Learning a binder for a bacterial PNPOx-like domain: worked mutants

The target is a bacterial pyridoxamine 5'-phosphate oxidase N-terminal domain-containing protein.

Target sequence: MTNNLSEIKLLLATKERPVAFLATVDNQGRPRVRPLNLMITPRGFYLATSRKSRKVAEVQNNSAVELVTLFPTEAGTGYLRLAGRAQEVKGEEKRHAVEETHYPVEVYWTGVEDPDLAVFRVDLERVEYIRPGEDDPLDVTPGFTEP

Starting binder, a minibinder: NHRRLRELRRRAKAAKKRFRKIAAQLAAAMGMTALARSIAGSTTDDLEILMMRMDYLLSMDYDTPEQRRLFDQAVETMKEIMSLQRQIDAVEAQ

Co-folded model of the target and the binder:
């Protein structure tokens, strides 16, 4: 029988720098969405962005976020939806997230220690998977939130 | 500092315009004709939007020497924009 977690990990590994679409809530309670690179590590999912960006101000006011990443395959396009809360990480965790994913900080910042580089961990509350070629969403949360 | 700040902002605006042109050329080289036209018609200088566009370019694979050259030019131009922005921020903090 198919192991959903293993299947999802294989799909995520098909791209070095997958894009995800990050949804945030603004100060008027309206949704905002934009693309960014999804940083995938053994410890979880991270995001890197400018501290001065509107999305950081939005997350600081309301940490609720959702991301979706797509799995385009011959069988059809699947999805992974990650819902949770964005928490800024600093110090060693920040450095490890950047290094392990080879996130190209030098494109935007002077280095990992640049004060304008903000890195967030997504503390997952719900994970939903739509397998490529199928229509039924699967709640795969236990596979991503268990120790 | 007003004169310095105006000069830095002018250089940043020019670099942003070059970035939009390079990104449009790259999209065209990848066969993404609709995206290329959309970028070419854009006049945005909003740094957050340009950085989101660069994030998208960073997520793609490039197969030809022309695509790789244009991607490298986009990266170098974004570095220039960010360097100018840091200088602007430094002058404003004085």

Every structure and every outcome below is computed; no laboratory measurement of affinity supports them, so read each as a prediction.

1. On the starting design, the mutation is D55Y, in binder helix 3. D55 makes backbone H-bonds to target N37 and Y108, and its side chain also H-bonds to Y108 and lies against it. What happens when this small acid becomes a large aromatic residue?
Result: The mutation is predicted to be strongly damaging, and the starting design remains the best design so far. Y55 keeps the backbone H-bond to N37 and rests on P35, L36, N37 and Y108, but both H-bonds to Y108 are gone. The likely reason is size: tyrosine adds surface contact but seems too bulky to preserve the polar fit, and binder D46 and E48 also lose salt bridges.

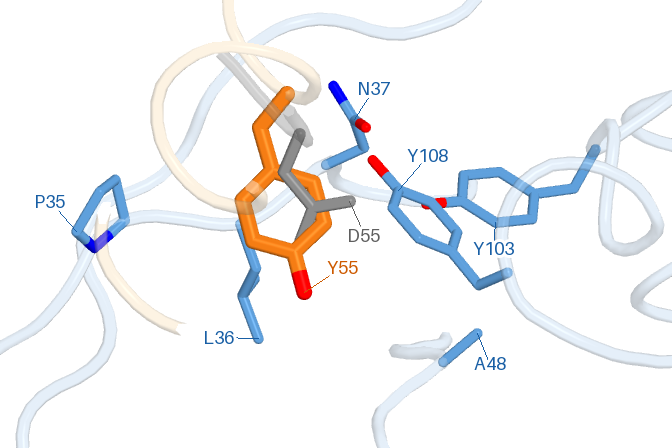
Close-up of D55Y, with the old side chain in gray, the new one in orange and target residues including P35, L36, N37 and Y108 in blue. In every panel, a dashed line is a polar contact in that particular model; the text follows the consensus of the predictions, so the two can differ.

2. The next mutant carries E48D, near the start of helix 3. E48 forms salt bridges with target R54 and K55, and its side chain H-bonds to the backbone of R54. Can an acid one carbon shorter do the same work?
Result: Computed binding goes down, so E48 stays. D48 holds its salt bridge with K55 but loses its contacts with R54. The charge is unchanged, so the shorter reach is the probable cause, even though binder M51 and D55 gain contacts with W109 and N37.

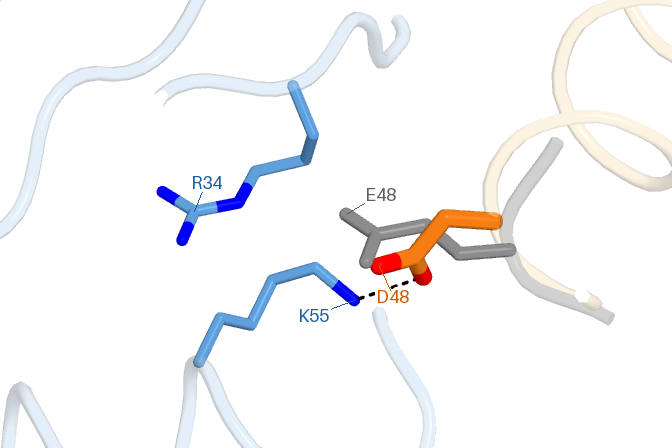
Close-up of E48D, with the old binder laid onto the new pose and target residues R34 and K55 drawn.

3. Two mutations now arrive together, E48Q/M51N, both in helix 3. E48 has the R54 and K55 contacts just described; M51 makes a backbone H-bond to target Y108 and packs against it. How does the pair fare?
Result: Predicted affinity falls sharply, and neither mutation is kept. N51 retains both kinds of contact with Y108, whereas Q48 has no lasting contact with the target, and binder D46 loses its salt bridge with R54. Glutamine's missing charge is a plausible factor, but the pair does not show how much each mutation contributes.

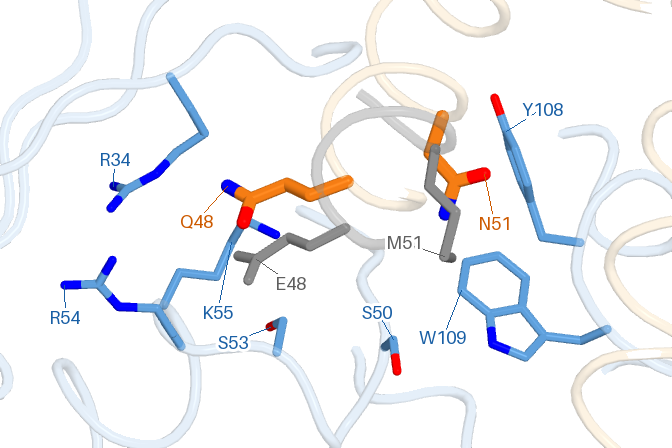
Close-up of E48Q/M51N, with target residues including R54, K55 and Y108 drawn.

4. Position 48 changes alone again, this time by E48A, which replaces the long acid with a methyl group. Does the design need a side chain here that can reach R54 and K55?
Result: The mutant is predicted to bind worse, and E48 stays. A48 makes no stable contact with the target, and the salt bridge between binder D46 and target R54 disappears as well. Losing the negative charge beside two positive target residues is the likely reason.

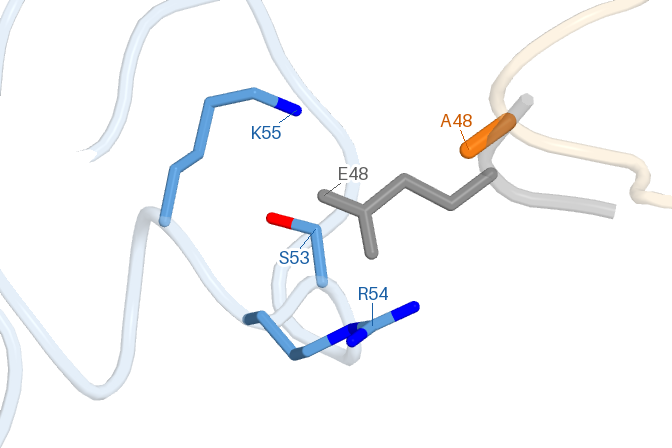
Close-up of E48A, with target residues S53, R54 and K55 drawn.

5. The mutation D46E falls in the binder loop just before helix 3. D46 forms a salt bridge with target R54. Glutamate has the same charge and one more carbon; is the swap harmless?
Result: The predicted effect is strongly negative, and D46 is retained. The modelled binder settles in a different pose, in which E46 touches nothing on the target. Charge alone evidently does not secure this position; the extra length may not suit the loop, though the contacts cannot prove that.

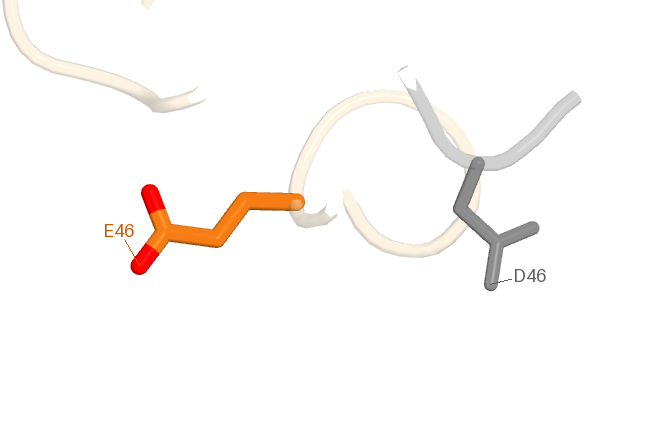
Close-up of D46E, with the old binder laid onto the new pose and no target residue near enough to draw.

6. Now the same exchange of acids occurs in helix 4, as D89E. D89 forms a salt bridge with target K52. Does the longer acid matter here?
Result: The mutation is predicted to be tolerated, with binding about level with the best design so far, which is left unchanged. E89 makes the same salt bridge with K52, so this site appears to accept either acid.

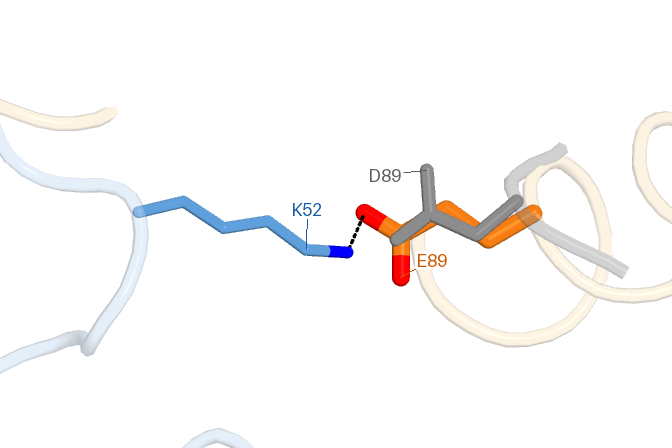
Close-up of D89E, with target residue K52 drawn.

7. The double mutant E48N/M52W alters two helix 3 positions. E48 has its charged contacts with R54 and K55, while M52 packs on target R34. What does an uncharged amide combined with a large aromatic ring do?
Result: Computed binding drops, and both original residues remain. W52 still packs on R34, but N48 has no lasting target contact and D46 again loses its salt bridge with R54. The lost charge at 48 is a likely contributor; the effect of W52 cannot be separated from it.

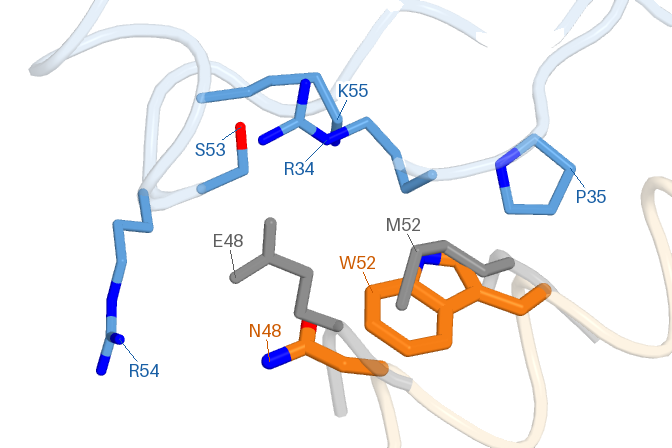
Close-up of E48N/M52W, with target residues including R34, R54 and K55 drawn.

8. Back in the loop, the mutation D46F replaces the acid that pairs with target R54 by an aromatic residue. Could a ring take over from the charge?
Result: This is predicted to be severely damaging, and D46 stays. The binder again adopts a different pose, with F46 away from the target. Phenylalanine cannot form a salt bridge with R54, which probably matters here.

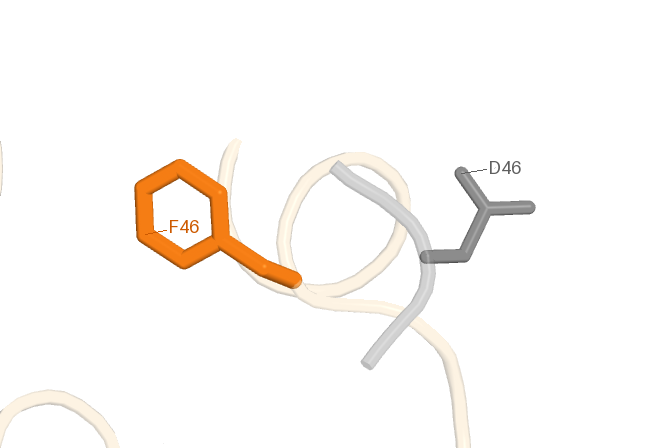
Close-up of D46F, with the old binder laid onto the new pose and no target residue near enough to draw.

9. The pair M60A/D61N lies in the loop after helix 3. Neither M60 nor D61 has a stable contact with the target. Can changes outside the direct contacts affect the prediction?
Result: The pair is predicted to be advantageous, and both mutations are carried forward in a new best design so far. A60 still touches nothing and N61 only grazes T14. Nearby, D55 now packs on N37, and Y56 on V19 and F21. These gains may help, but the contacts do not fully explain the result or divide it between the two mutations.

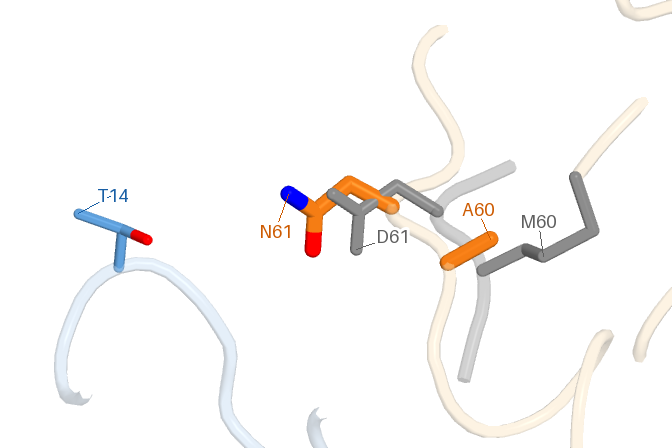
Close-up of M60A/D61N, with target residue T14 drawn.

10. On this updated design, L58D/K79E changes helices 3 and 4 together. L58 packs on target P104 and Y108; K79 packs on E106 and V107. What follows when both become acids?
Result: Predicted affinity falls by a large margin, and neither mutation is kept. In a changed pose, D58 forms salt bridges with R32 and R54, while E79 has no stable contact. Replacing nonpolar L58 with a charge probably disrupts its packing, but the two mutations' shares remain unknown.

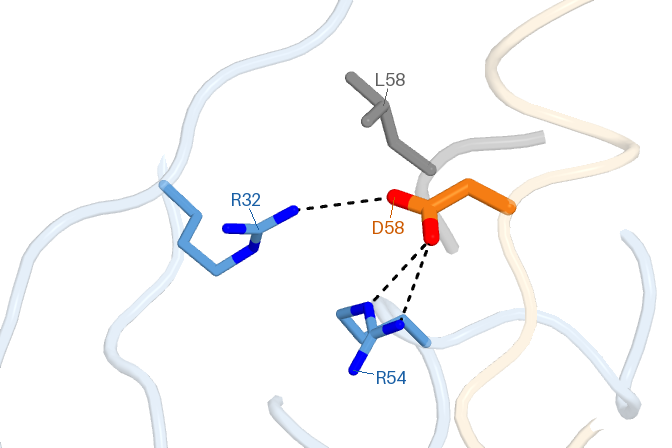
Close-up of L58D, with the old binder laid onto the new pose and target residues R32 and R54 drawn.

11. The mutation A36G is in helix 2, where A36 makes no stable target contact. Does trimming away its methyl group register?
Result: The mutation is predicted to be tolerated, with essentially no shift in binding, and A36 stays. G36 is equally remote from the target, which fits the flat outcome.

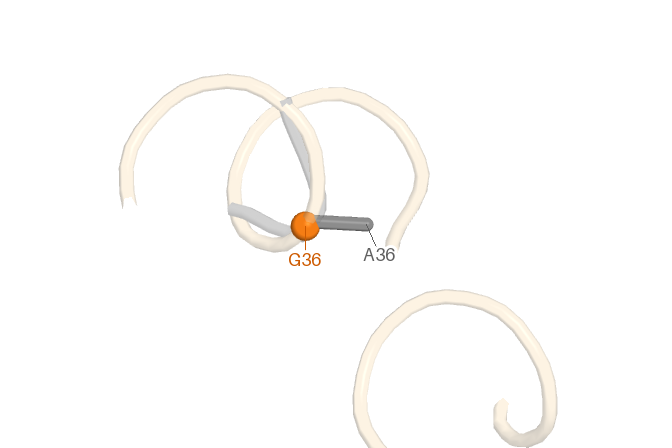
Close-up of A36G, with no target residue near enough to draw.

12. The mutant M54L/Y56L places two leucines in helix 3. M54 packs on target V107 and Y108, and Y56 on V19, F21 and P35. Are these conservative-looking changes safe together?
Result: The pair is predicted to bind far worse, so M54 and Y56 both stay. L54 keeps its two neighbors, while L56 keeps V19 and P35 but loses F21. That single lost contact hardly accounts for so large a drop, and the pair alone does not show which mutation is responsible.

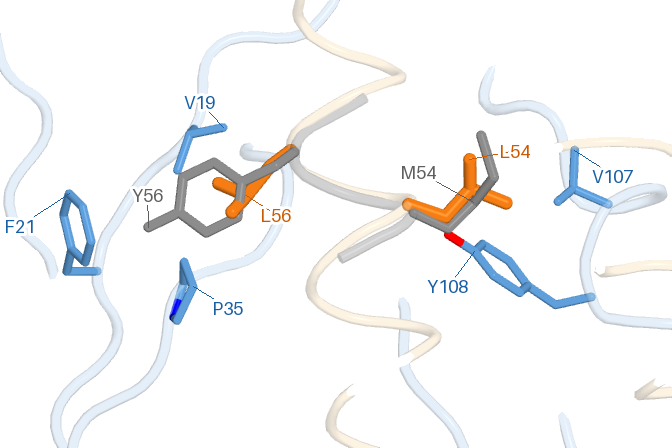
Close-up of M54L/Y56L, with target residues V19, F21, P35, V107 and Y108 drawn.

13. The mutation S59D adds a negative charge at the end of helix 3. S59 only brushes K15, R17, P18, V19 and N37 of the target. Will an acid near the positive K15 do better?
Result: The predicted effect is negative, and S59 remains. This happens although D59 forms a salt bridge with K15, a backbone H-bond to K15 and a side-chain H-bond to the backbone of V19. The contacts do not explain the loss; more of them need not mean better predicted binding.

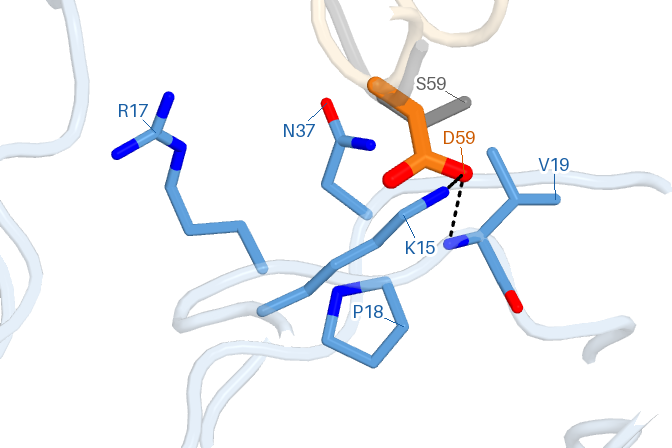
Close-up of S59D, with target residues K15, R17, P18, V19 and N37 drawn.

14. Here Y56L stands alone, with M54 intact. Y56 packs on target V19, F21 and P35. How does the leucine perform without its earlier partner?
Result: Computed binding goes up, and Y56L joins M60A/D61N in the best design so far. L56 packs on V19 and P35 and gives up F21. A smaller, wholly nonpolar side chain may suit V19 and P35, though the contact list by itself shows no gain. The result also casts suspicion on M54L, or on the combination, in the earlier double mutant.

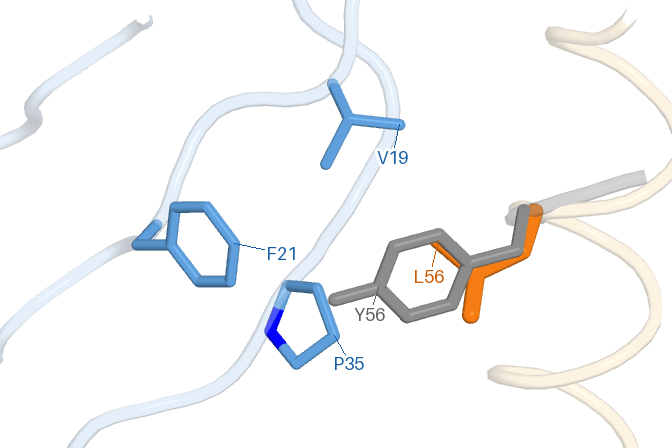
Close-up of Y56L, with target residues V19, F21 and P35 drawn.

15. The mutation M52E exchanges a nonpolar helix 3 residue for an acid. M52 packs on target R34 and P35. Is a charge welcome here?
Result: The mutant is predicted to bind better, and M52E is carried forward too. E52 packs on R34 and K55 and forms a salt bridge with K55. Its negative charge beside these positive residues is the likely reason; E48 also gains an H-bond to the backbone of K55, and D55 one to Y103.

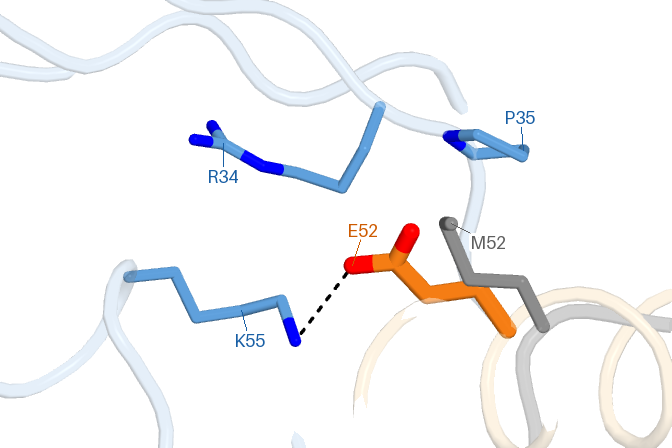
Close-up of M52E, with target residues R34, P35 and K55 drawn.

16. On the design that now holds L56 and E52, M54L is tried by itself. M54 packs on target V107 and Y108. Is leucine an equal substitute?
Result: The mutation is predicted to be damaging, and M54 stays. L54 packs on Y108 but no longer on V107, although binder V75 picks up a contact there. Leucine's different shape may fill this spot less well.

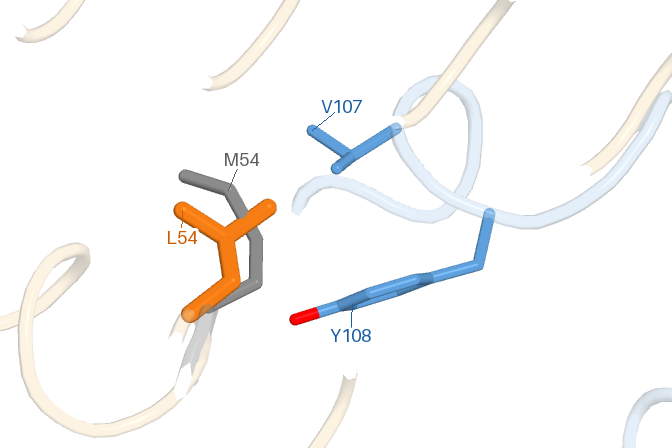
Close-up of M54L, with target residues V107 and Y108 drawn.

17. The double mutant D46R/E52R reverses two charges. D46 forms a salt bridge with target R54, and E52 with K55. What happens when both acids become arginines?
Result: Predicted affinity falls steeply, and both acids are retained. The model finds no reliable placement for this binder, so its contacts cannot be read. Repulsion from the target's positive residues is the likely cause, but the two mutations cannot be judged separately.

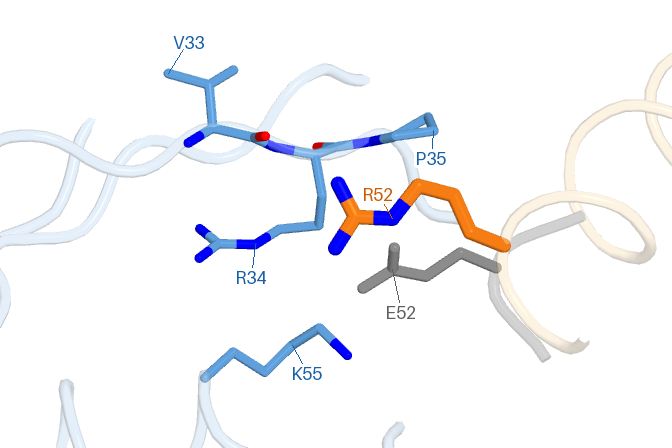
Close-up of E52R, with the variant laid onto the earlier design's pose and target residues V33, R34, P35 and K55 drawn.

The overall best design is therefore the starting binder with M60A/D61N, Y56L and M52E, and it is predicted to bind far better than the start.

Final binder: NHRRLRELRRRAKAAKKRFRKIAAQLAAAMGMTALARSIAGSTTDDLEILMERMDLLLSANYDTPEQRRLFDQAVETMKEIMSLQRQIDAVEAQ

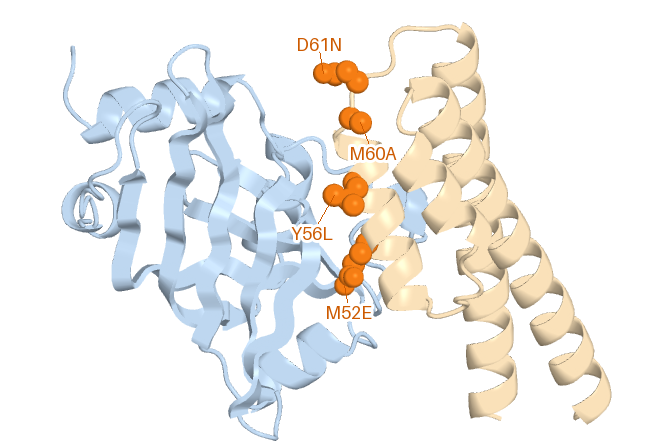
The whole final complex, with the target in pale blue, the binder in pale orange and the side chains that differ from the start as orange spheres.

What does this target want from a binder? The predictions favor acids facing its positive patch of R34, K52, R54 and K55. Position 48 needs glutamate: aspartate and alanine each do worse alone, and glutamine and asparagine do worse in company. Position 46 favors aspartate specifically, since even glutamate is predicted to be very damaging. Position 52 favors glutamate over methionine, while position 89 accepts either acid. Arginines at 46 and 52 together are best avoided.

Around Y108, the predictions favor methionine over leucine at 54, and aspartate over tyrosine at 55. L58, M78 and M82 supply nonpolar packing there, K79 lies against E106 and V107, and R86 H-bonds to the backbone of Y108. L58 and K79 are changed only together, so the warning against acids at those sites is shared; M78, M82 and R86 are never varied.

Near V19 and P35, leucine is favored over tyrosine at 56. An acid at 59 is best avoided, despite its added contacts. The gain from A60 and N61 belongs to the pair. The broader lesson is to match charge and size at each position, and not to judge a mutation by its number of contacts.